User: How can a nanobody cover a mostly helical site where greasy side chains lie among polar and charged ones? The target is a head-tail connector protein from Hymenobacter, possibly one domain of it.

Target sequence: MPLPITLADAKAQCRIPDRDTAEDALLQSYLVVAGAVFEKLSKRSFDATGDEALTAGELAIAGQWLLLMVAHLYDTRQPVITDVRAVSVEVPKTLDFLMDLIRVPSL

Starting nanobody: QVQLVESGGGLVQPGGSLRLSCAASRSISSANIVGWYRQAPGKERESVASHLRDGSTAYADSVKGRFTISRDNAKNTVYLQMNSLKPEDTAVYYCTTVRRSPRDQSWGQGTQVTVSS

Predicted structure:
């Protein structure tokens, strides 16, 4: 399953004109990282099917989370990361606001 | 910087209703997050409801079916309609916005909601 946002969405979030392609590879790497971090924190997968799949509403929340995370990586000029399983990226606490709405709290 | 002013809190009996309002000093129509969170004493803040940029809404499981978020972009105002209130809903409620970056988060001073017999 592709991410709920595109490279064009990420560029718009970072205020990069469509015609400016100088950082496309960097932004694409941020999308991959952001997606991997989302799945790690949420314990959900964009590839899941059936009852475990993210709902349309949850995908909308994840999309906003990803846009804000990519903007964060871009603003802090994080280096390109080639092994997403070894990613140790500082995630702003403001993003917990959205993450809390995806995960079902245990009683 | 967006300034946010919450109102509408108070003391209410269980089963009662309150409507919270949040007036914003600038347009909120393009914000990635417009929503409400709450904080009870000694607890971390928890997300309650969000109105997302694409127009969809999201709610914590603990409030689904009882709370409704809405907004009036012409008035730059966000509302939280709270019905069937329970003692566990007692908290300070904060309106929040996040525009384009997590660093662009704003919130107000909050409004106290107390649900008690």
């Amino acid at each position: 399953m592709p991410l709920p946002i595109t490279l064009a969405d990420a560029k718009a979030q970072c205020r990069i004109p469509d015609r400016d392609t100088a950082e496309d590879a960097l932004l694409q790497s941020y999308l991959v990282v952001a997606g991997a971090v989302f799945e790690k924190l949420s314990k959900r997968s964009f590839d899941a099917t059936g009852d475990e799949a993210l709902t349309a509403g949850e995908l909308a929340i994840a999309g906003q989370w990803l846009l804000l995370m990519v903007a964060h990586l871009y603003d802090t000029r994080q280096p390109v990361i080639t092994d997403v399983r070894a990613v140790s990226v500082e995630v702003p606490k403001t993003l917990d606001f959205l993450m809390d709405l995806i995960r079902v709290p245990s009683l | 910087q967006v300034q946010l002013v919450e109102s509408g809190g108070g003391l209410v009996q269980p089963g009662g209703s309150l409507r919270l309002s949040c007036a914003a000093s600038r347009s909120i129509s393009s914000a990635n997050i417009v929503g409400w969170y709450r904080q009870a004493p000694g607890k971390e803040r928890e997300s309650v409801a969000s109105h997302l940029r694409d127009g969809s809404t999201a709610y914590a499981d603990s409030v689904k079916g009882r709370f409704t978020i809405s907004r009036d972009n012409a008035k730059n105002t966000v509302y939280l309609q709270m019905n069937s209130l329970k003692p566990e809903d007692t908290a300070v409620y904060y309106c929040t916005t996040v525009r384009r970056s997590p660093r662009d988060q704003s919130w107000g001073q909050g409004t106290q909601v107390t649900v008690s017999s």

Model: It has to bury the hydrocarbon while leaving polar groups a partner or access to water. Here the target offers I61, L68, F97, L98 and L101 for packing, alongside Q13, R15, Q64, D75 and T94. The binding verdicts rest on predicted structures, so both are computed, not measured. Numbering is sequential along each chain, with no antibody scheme, and each trial is compared with the incumbent, the best design so far.

User: Could R100F give the binder a tighter predicted hold on the target?

Model: No, the predicted hold stays similar, and the starting design remains the incumbent. In CDR3, R100 lies against target R15, and its backbone hydrogen-bonds to target Q13. Phenylalanine keeps that bond and removes the pairing of positive charges, but loses the packing. Those changes may cancel.

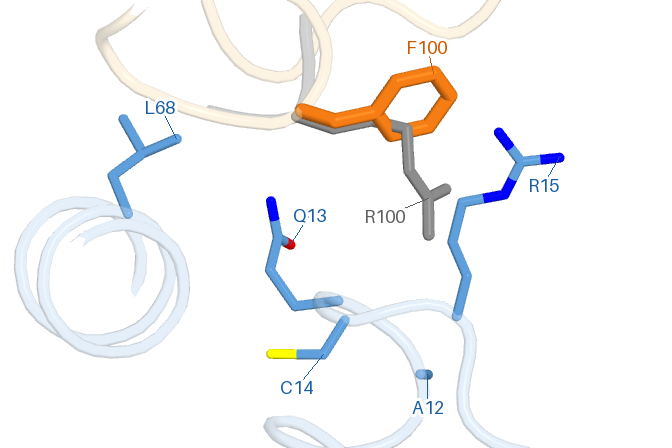
R100F near target Q13 and R15, with the old side chain gray, the new one orange and target residues blue. Here and below, any dashes link polar atoms that lie close in one sampled model; the text counts only contacts that most of the models share.

User: Is T96V+S101K+P102N predicted to strengthen or weaken binding?

Model: It is predicted to weaken it, so the edits are dropped. In the incumbent's CDR3, T96 touches target F97 and S101 hydrogen-bonds to target D75. Binder P102 nestles among target L68, H72, P92 and L95, with a backbone hydrogen bond to T94. The variant cannot be placed reliably, and no single edit can be blamed.

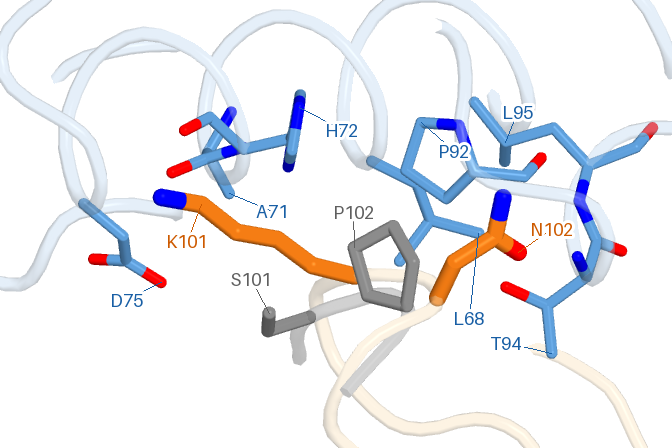
P102N and S101K laid onto the earlier design's pose, near target L68, H72, D75 and T94.

User: Would Q105Y be expected to bind less well than the incumbent?

Model: No, better binding is predicted, and Q105Y is carried forward. Both side chains at this CDR3 position rest against target T94. The broad, rigid ring may cover the threonine better than flexible glutamine does, although it gains no new partner.

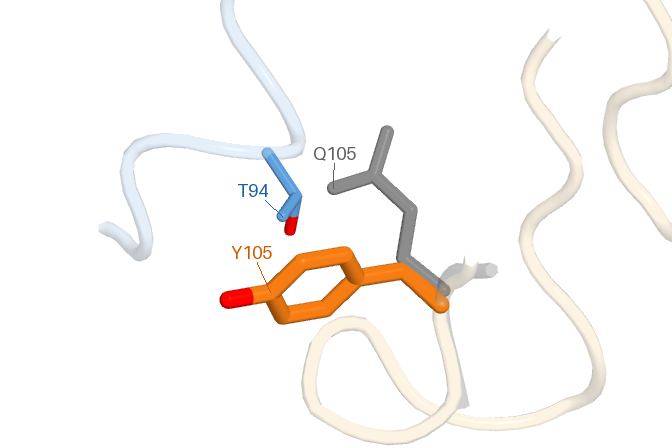
Q105Y beside target T94.

User: Is S101G expected to enhance or reduce affinity?

Model: It is expected to reduce it greatly, so serine stays. Glycine removes the hydroxyl from a residue that bonds to target D75 in the starting design, and may also loosen CDR3. Without a dependable model of this complex, either explanation is tentative.

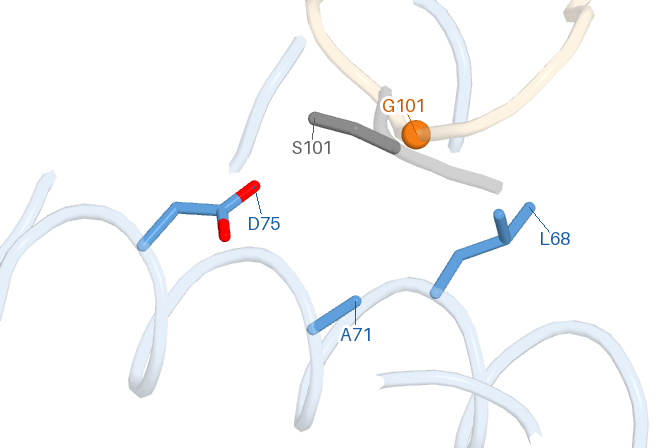
S101G near target L68, A71 and D75.

User: Would A58L hurt the binder's modelled grip?

Model: Yes, the predicted grip is much weaker, and the edit is set aside. In CDR2, the methyl group of A58 meets target I61. Leucine is chemically suited to that partner, but perhaps does not fit among the binder's present side chains. The variant's placement is too uncertain to tell.

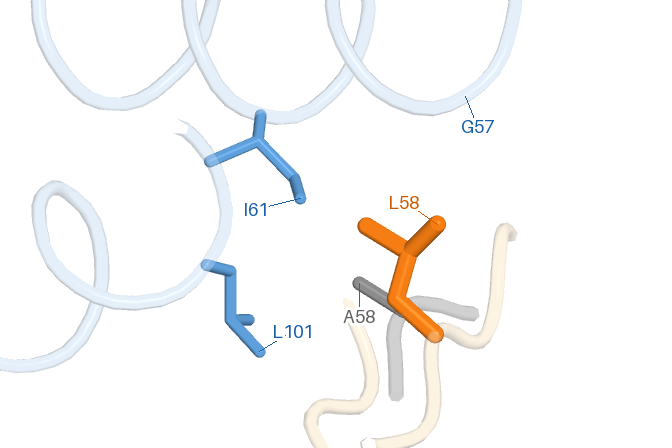
A58L near target G57, I61 and L101.

User: Is it true, as my colleague thinks, that V98I is predicted to bind more poorly than the incumbent?

Model: No, it is predicted to bind more strongly, and V98I joins Q105Y in the incumbent. Valine at this CDR3 position touches target L68, while isoleucine reaches target T94 too. Binder I33 loses its contact with L68, but the reach of the extra carbon appears to outweigh that.

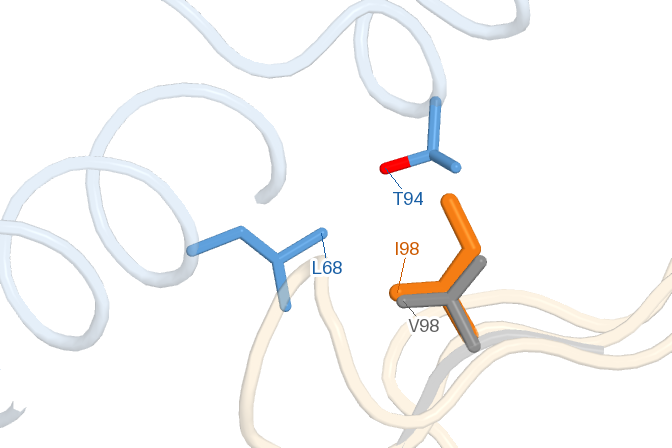
V98I with target L68 and T94.

User: Could P102I give a tighter computed hold?

Model: No, a far looser hold is predicted, so proline stays. Its compact ring fits against target L68, H72, P92 and L95, whereas the isoleucine variant finds no convincing arrangement. Hydrophobicity alone seems insufficient, and proline may also shape the backbone for its bond to target T94.

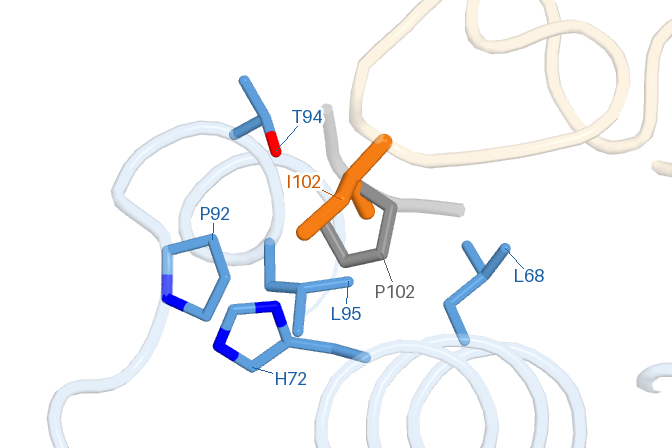
P102I among target L68, H72, P92, T94 and L95.

User: Is G35E predicted to strengthen or weaken binding?

Model: It is predicted to weaken it sharply, and is discarded. G35, in CDR1, only grazes target F97. Glutamate would bring bulk and charge toward a hydrophobic surface, which is plausibly costly, though there is no trustworthy pose to show it.

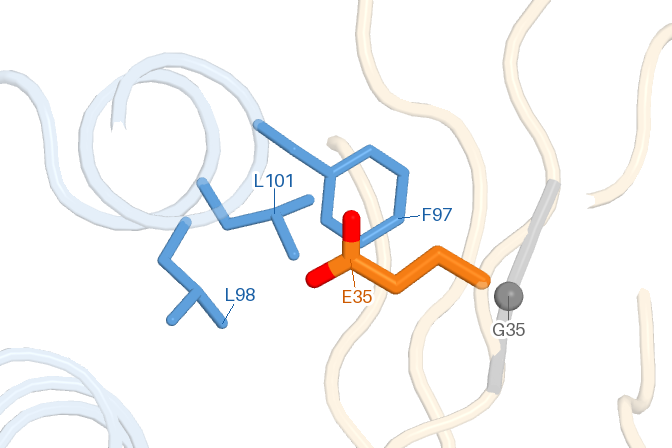
G35E laid onto the earlier design's pose, near target F97, L98 and L101.

User: Would weaker binding be expected from S101R?

Model: Yes, much weaker binding is predicted, and the incumbent stands. At this stage, binder S101 only brushes target L68, A71 and D75. Arginine bonds to the backbone of target A12 and leans on Q13, while binder R103 gains a salt bridge with target D75. However, the new arginine approaches the positive target R15. Since glycine also fares badly, serine's small polar shape may be what suits this loop.

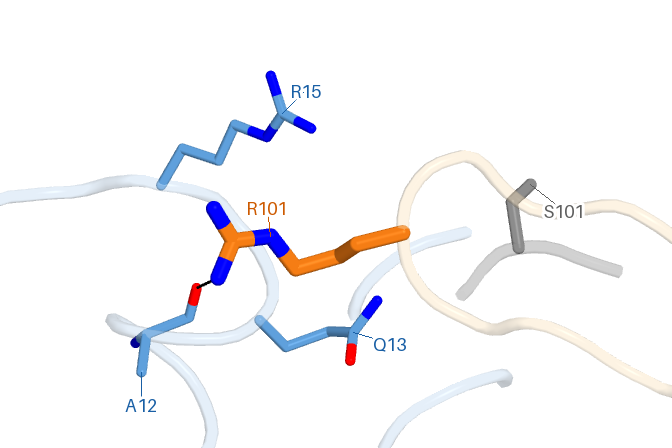
S101R near target A12, Q13 and R15, with the old binder laid onto the new pose.

User: Is T96P expected to enhance or reduce affinity?

Model: A large reduction is expected, so threonine stays. Either residue packs against target F97, and binder I33 even regains target L68, so the contacts do not explain the loss. Proline may disturb the strand leading into the CDR3 loop.

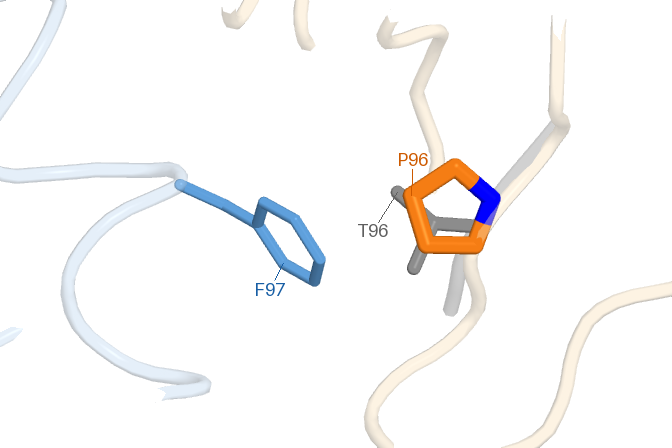
T96P beside target F97.

User: Would A58V hurt the predicted grip?

Model: Yes, modelled binding weakens greatly, and the edit is dropped. Valine still meets target I61, and binder Y37 gains a hydrogen bond to the backbone of target F97. However, binder I33, S47 and S50 all lose their packing against F97. In these surroundings, extra bulk seems to unsettle the fit around that ring.

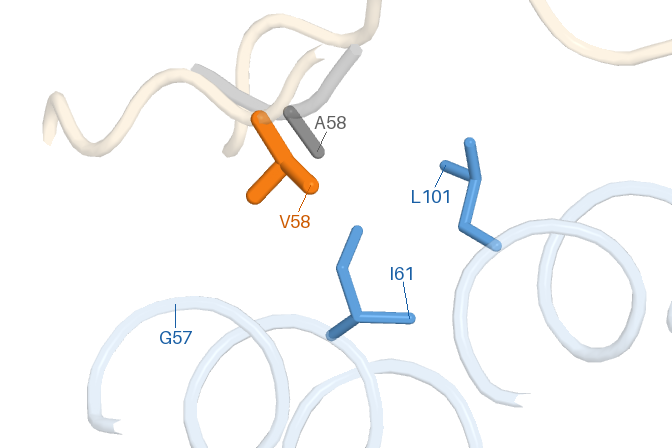
A58V near target G57, I61 and L101.

User: My colleague thinks S50F+L52Y+Y105S is predicted to bind more poorly than the incumbent. Is that so?

Model: Yes, the prediction agrees by a wide margin, and none is kept. In CDR2, S50 touches target F97, and L52 lies across target A60, I61 and Q64. Aromatic rings might crowd those spots, while Y105S removes the ring covering target T94. The complex is too uncertain to interpret, and the edits cannot be separated.

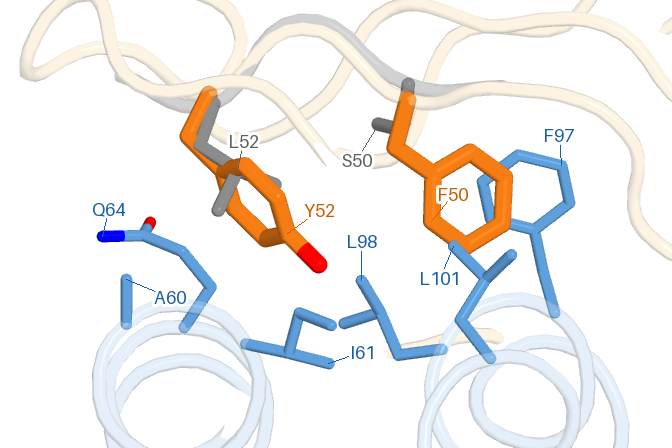
L52Y and S50F laid onto the earlier design's pose, near target A60, I61, Q64 and F97.

User: Could G35I tighten the modelled hold?

Model: No, the computed hold is far looser, so glycine stays. Where glycine skims target F97, isoleucine reaches target I61 and L101, and the binder shifts. Some contacts form, including binder Y37 with target L101, but binder I33 loses target F97 and L98, and binder N32 loses target L68. Together with G35E, this suggests little room for a side chain.

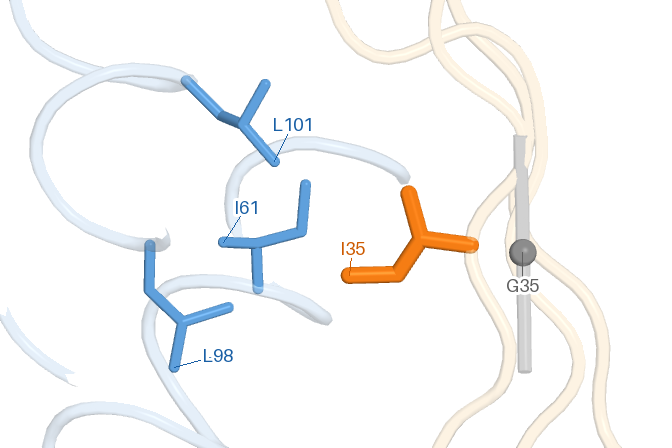
G35I near target I61, L98 and L101, with the old binder laid onto the new pose.

User: Is I33Y predicted to strengthen or weaken binding?

Model: It is predicted to weaken it severely, and is not kept. Tyrosine at this CDR1 position retains isoleucine's partners, target F97 and L98. Binder R100 gains hydrogen bonds to the target backbone at A12 and Q13, but binder S50 loses F97. The larger ring may prevent close seating, though the contacts offer only a partial explanation.

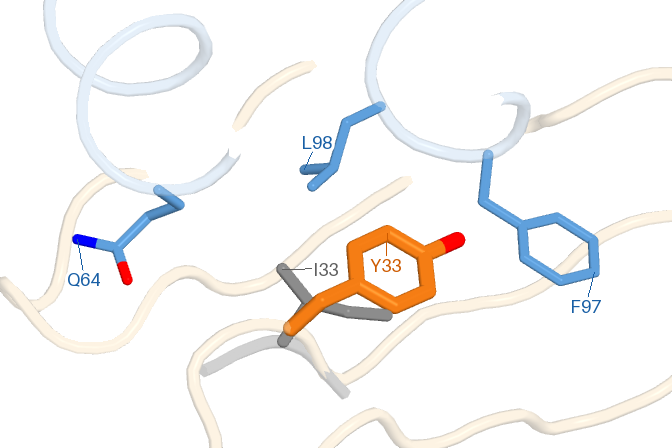
I33Y near target Q64, F97 and L98.

User: Would I98V+R100Y+P102A be expected to bind less well than the incumbent?

Model: Yes, far weaker binding is predicted, so the incumbent is unchanged. These CDR3 edits shorten the side chain that reaches target T94, replace the arginine beside target R15 and remove the proline ring from target L68 and H72. Earlier trials make I98V and P102A plausible causes, but no reliable pose emerges to support that.

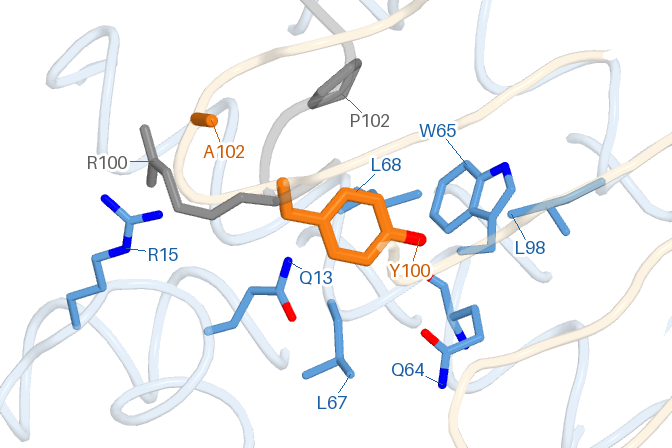
R100Y and P102A laid onto the earlier design's pose, with target Q13, R15, Q64 and L68.

User: Is I33P+S50V+A58L expected to enhance or reduce affinity?

Model: It is expected to enhance it, and all three enter the incumbent. P33 keeps target F97 and L98. V50 extends serine's contact with target F97 to I61, L98 and L101, and binder L58 adds target E58 and L101 to I61. Binder N32 gains packing and a backbone hydrogen bond with target Q64 but leaves L68, and binder N32 and R53 lose their bonds to target Q13.

Broader hydrophobic coverage probably outweighs those losses. No edit earns the credit alone, and since A58L fares badly by itself, its fit likely depends on the other changes around it.

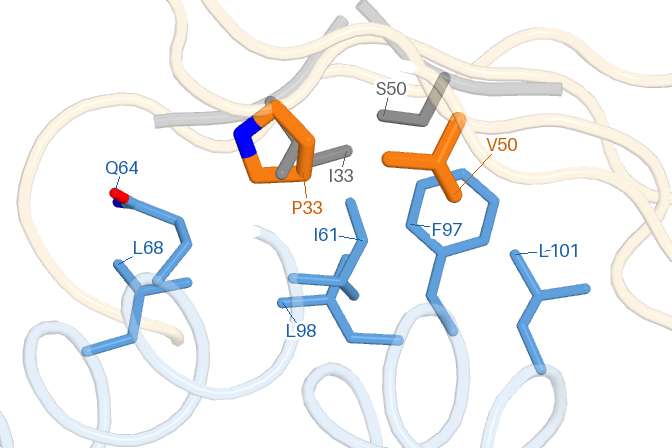
I33P and S50V near target I61, Q64, F97, L98 and L101.

User: Would R100Q hurt the computed grip?

Model: No, predicted binding holds about steady, and arginine stays. Glutamine keeps the backbone bond to target Q13 and the packing against target R15, removes the like charge, and adds hydrogen bonds to R15 and the Q13 backbone. These may merely replace bonds to water. As with R100F, the side chain seems to matter little.

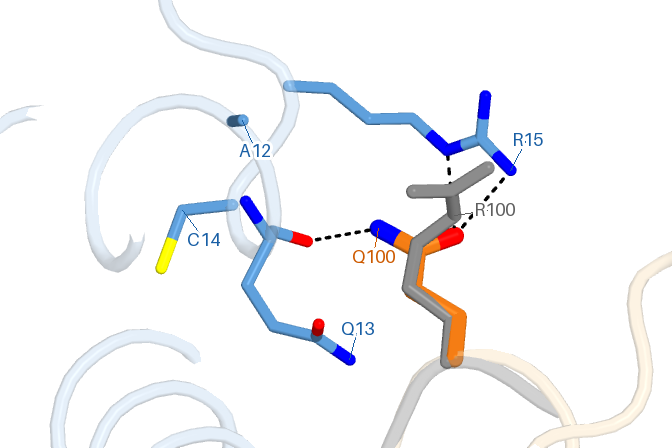
R100Q near target A12, Q13, C14 and R15.

User: Which design is best overall?

Model: The one carrying I33P+S50V+A58L+V98I+Q105Y. It is predicted to bind far better than the start, with a confidently modelled interface.

Final sequence: QVQLVESGGGLVQPGGSLRLSCAASRSISSANPVGWYRQAPGKERESVAVHLRDGSTLYADSVKGRFTISRDNAKNTVYLQMNSLKPEDTAVYYCTTIRRSPRDYSWGQGTQVTVSS

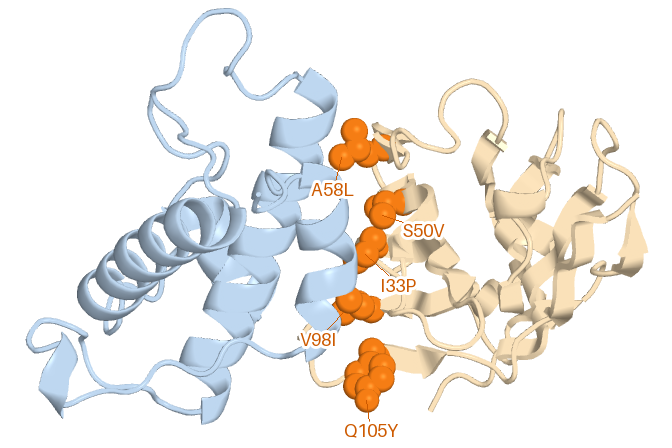
The whole final complex, with the target pale blue, the binder pale orange and side chains that differ from the start as orange spheres.

User: What does this target want from a binder?

Model: The predictions favor closely fitted hydrophobic coverage of target I61, F97, L98 and L101. Binder P33, V50 and L58 supply it as a set, supported by Y37, S47 and T96 around F97. Binder L52 covers target A60, I61 and Q64, while the polar N32 hydrogen-bonds to Q64.

In CDR3, they favor isoleucine at 98 to span target L68 and T94, tyrosine at 105 against T94, a small serine at 101, and proline at 102 among target L68, H72, P92 and L95. Binder position 100 bonds through its backbone and tolerates arginine, phenylalanine or glutamine.

On the binder, they disfavor bulk at G35, tyrosine at 33, proline at 96, the tested replacements of S101 and P102, and enlarging position 58 on its own. Extra hydrogen bonds around target Q13 and R15 bring no predicted gain in these trials, so preserving the hydrophobic fit comes first.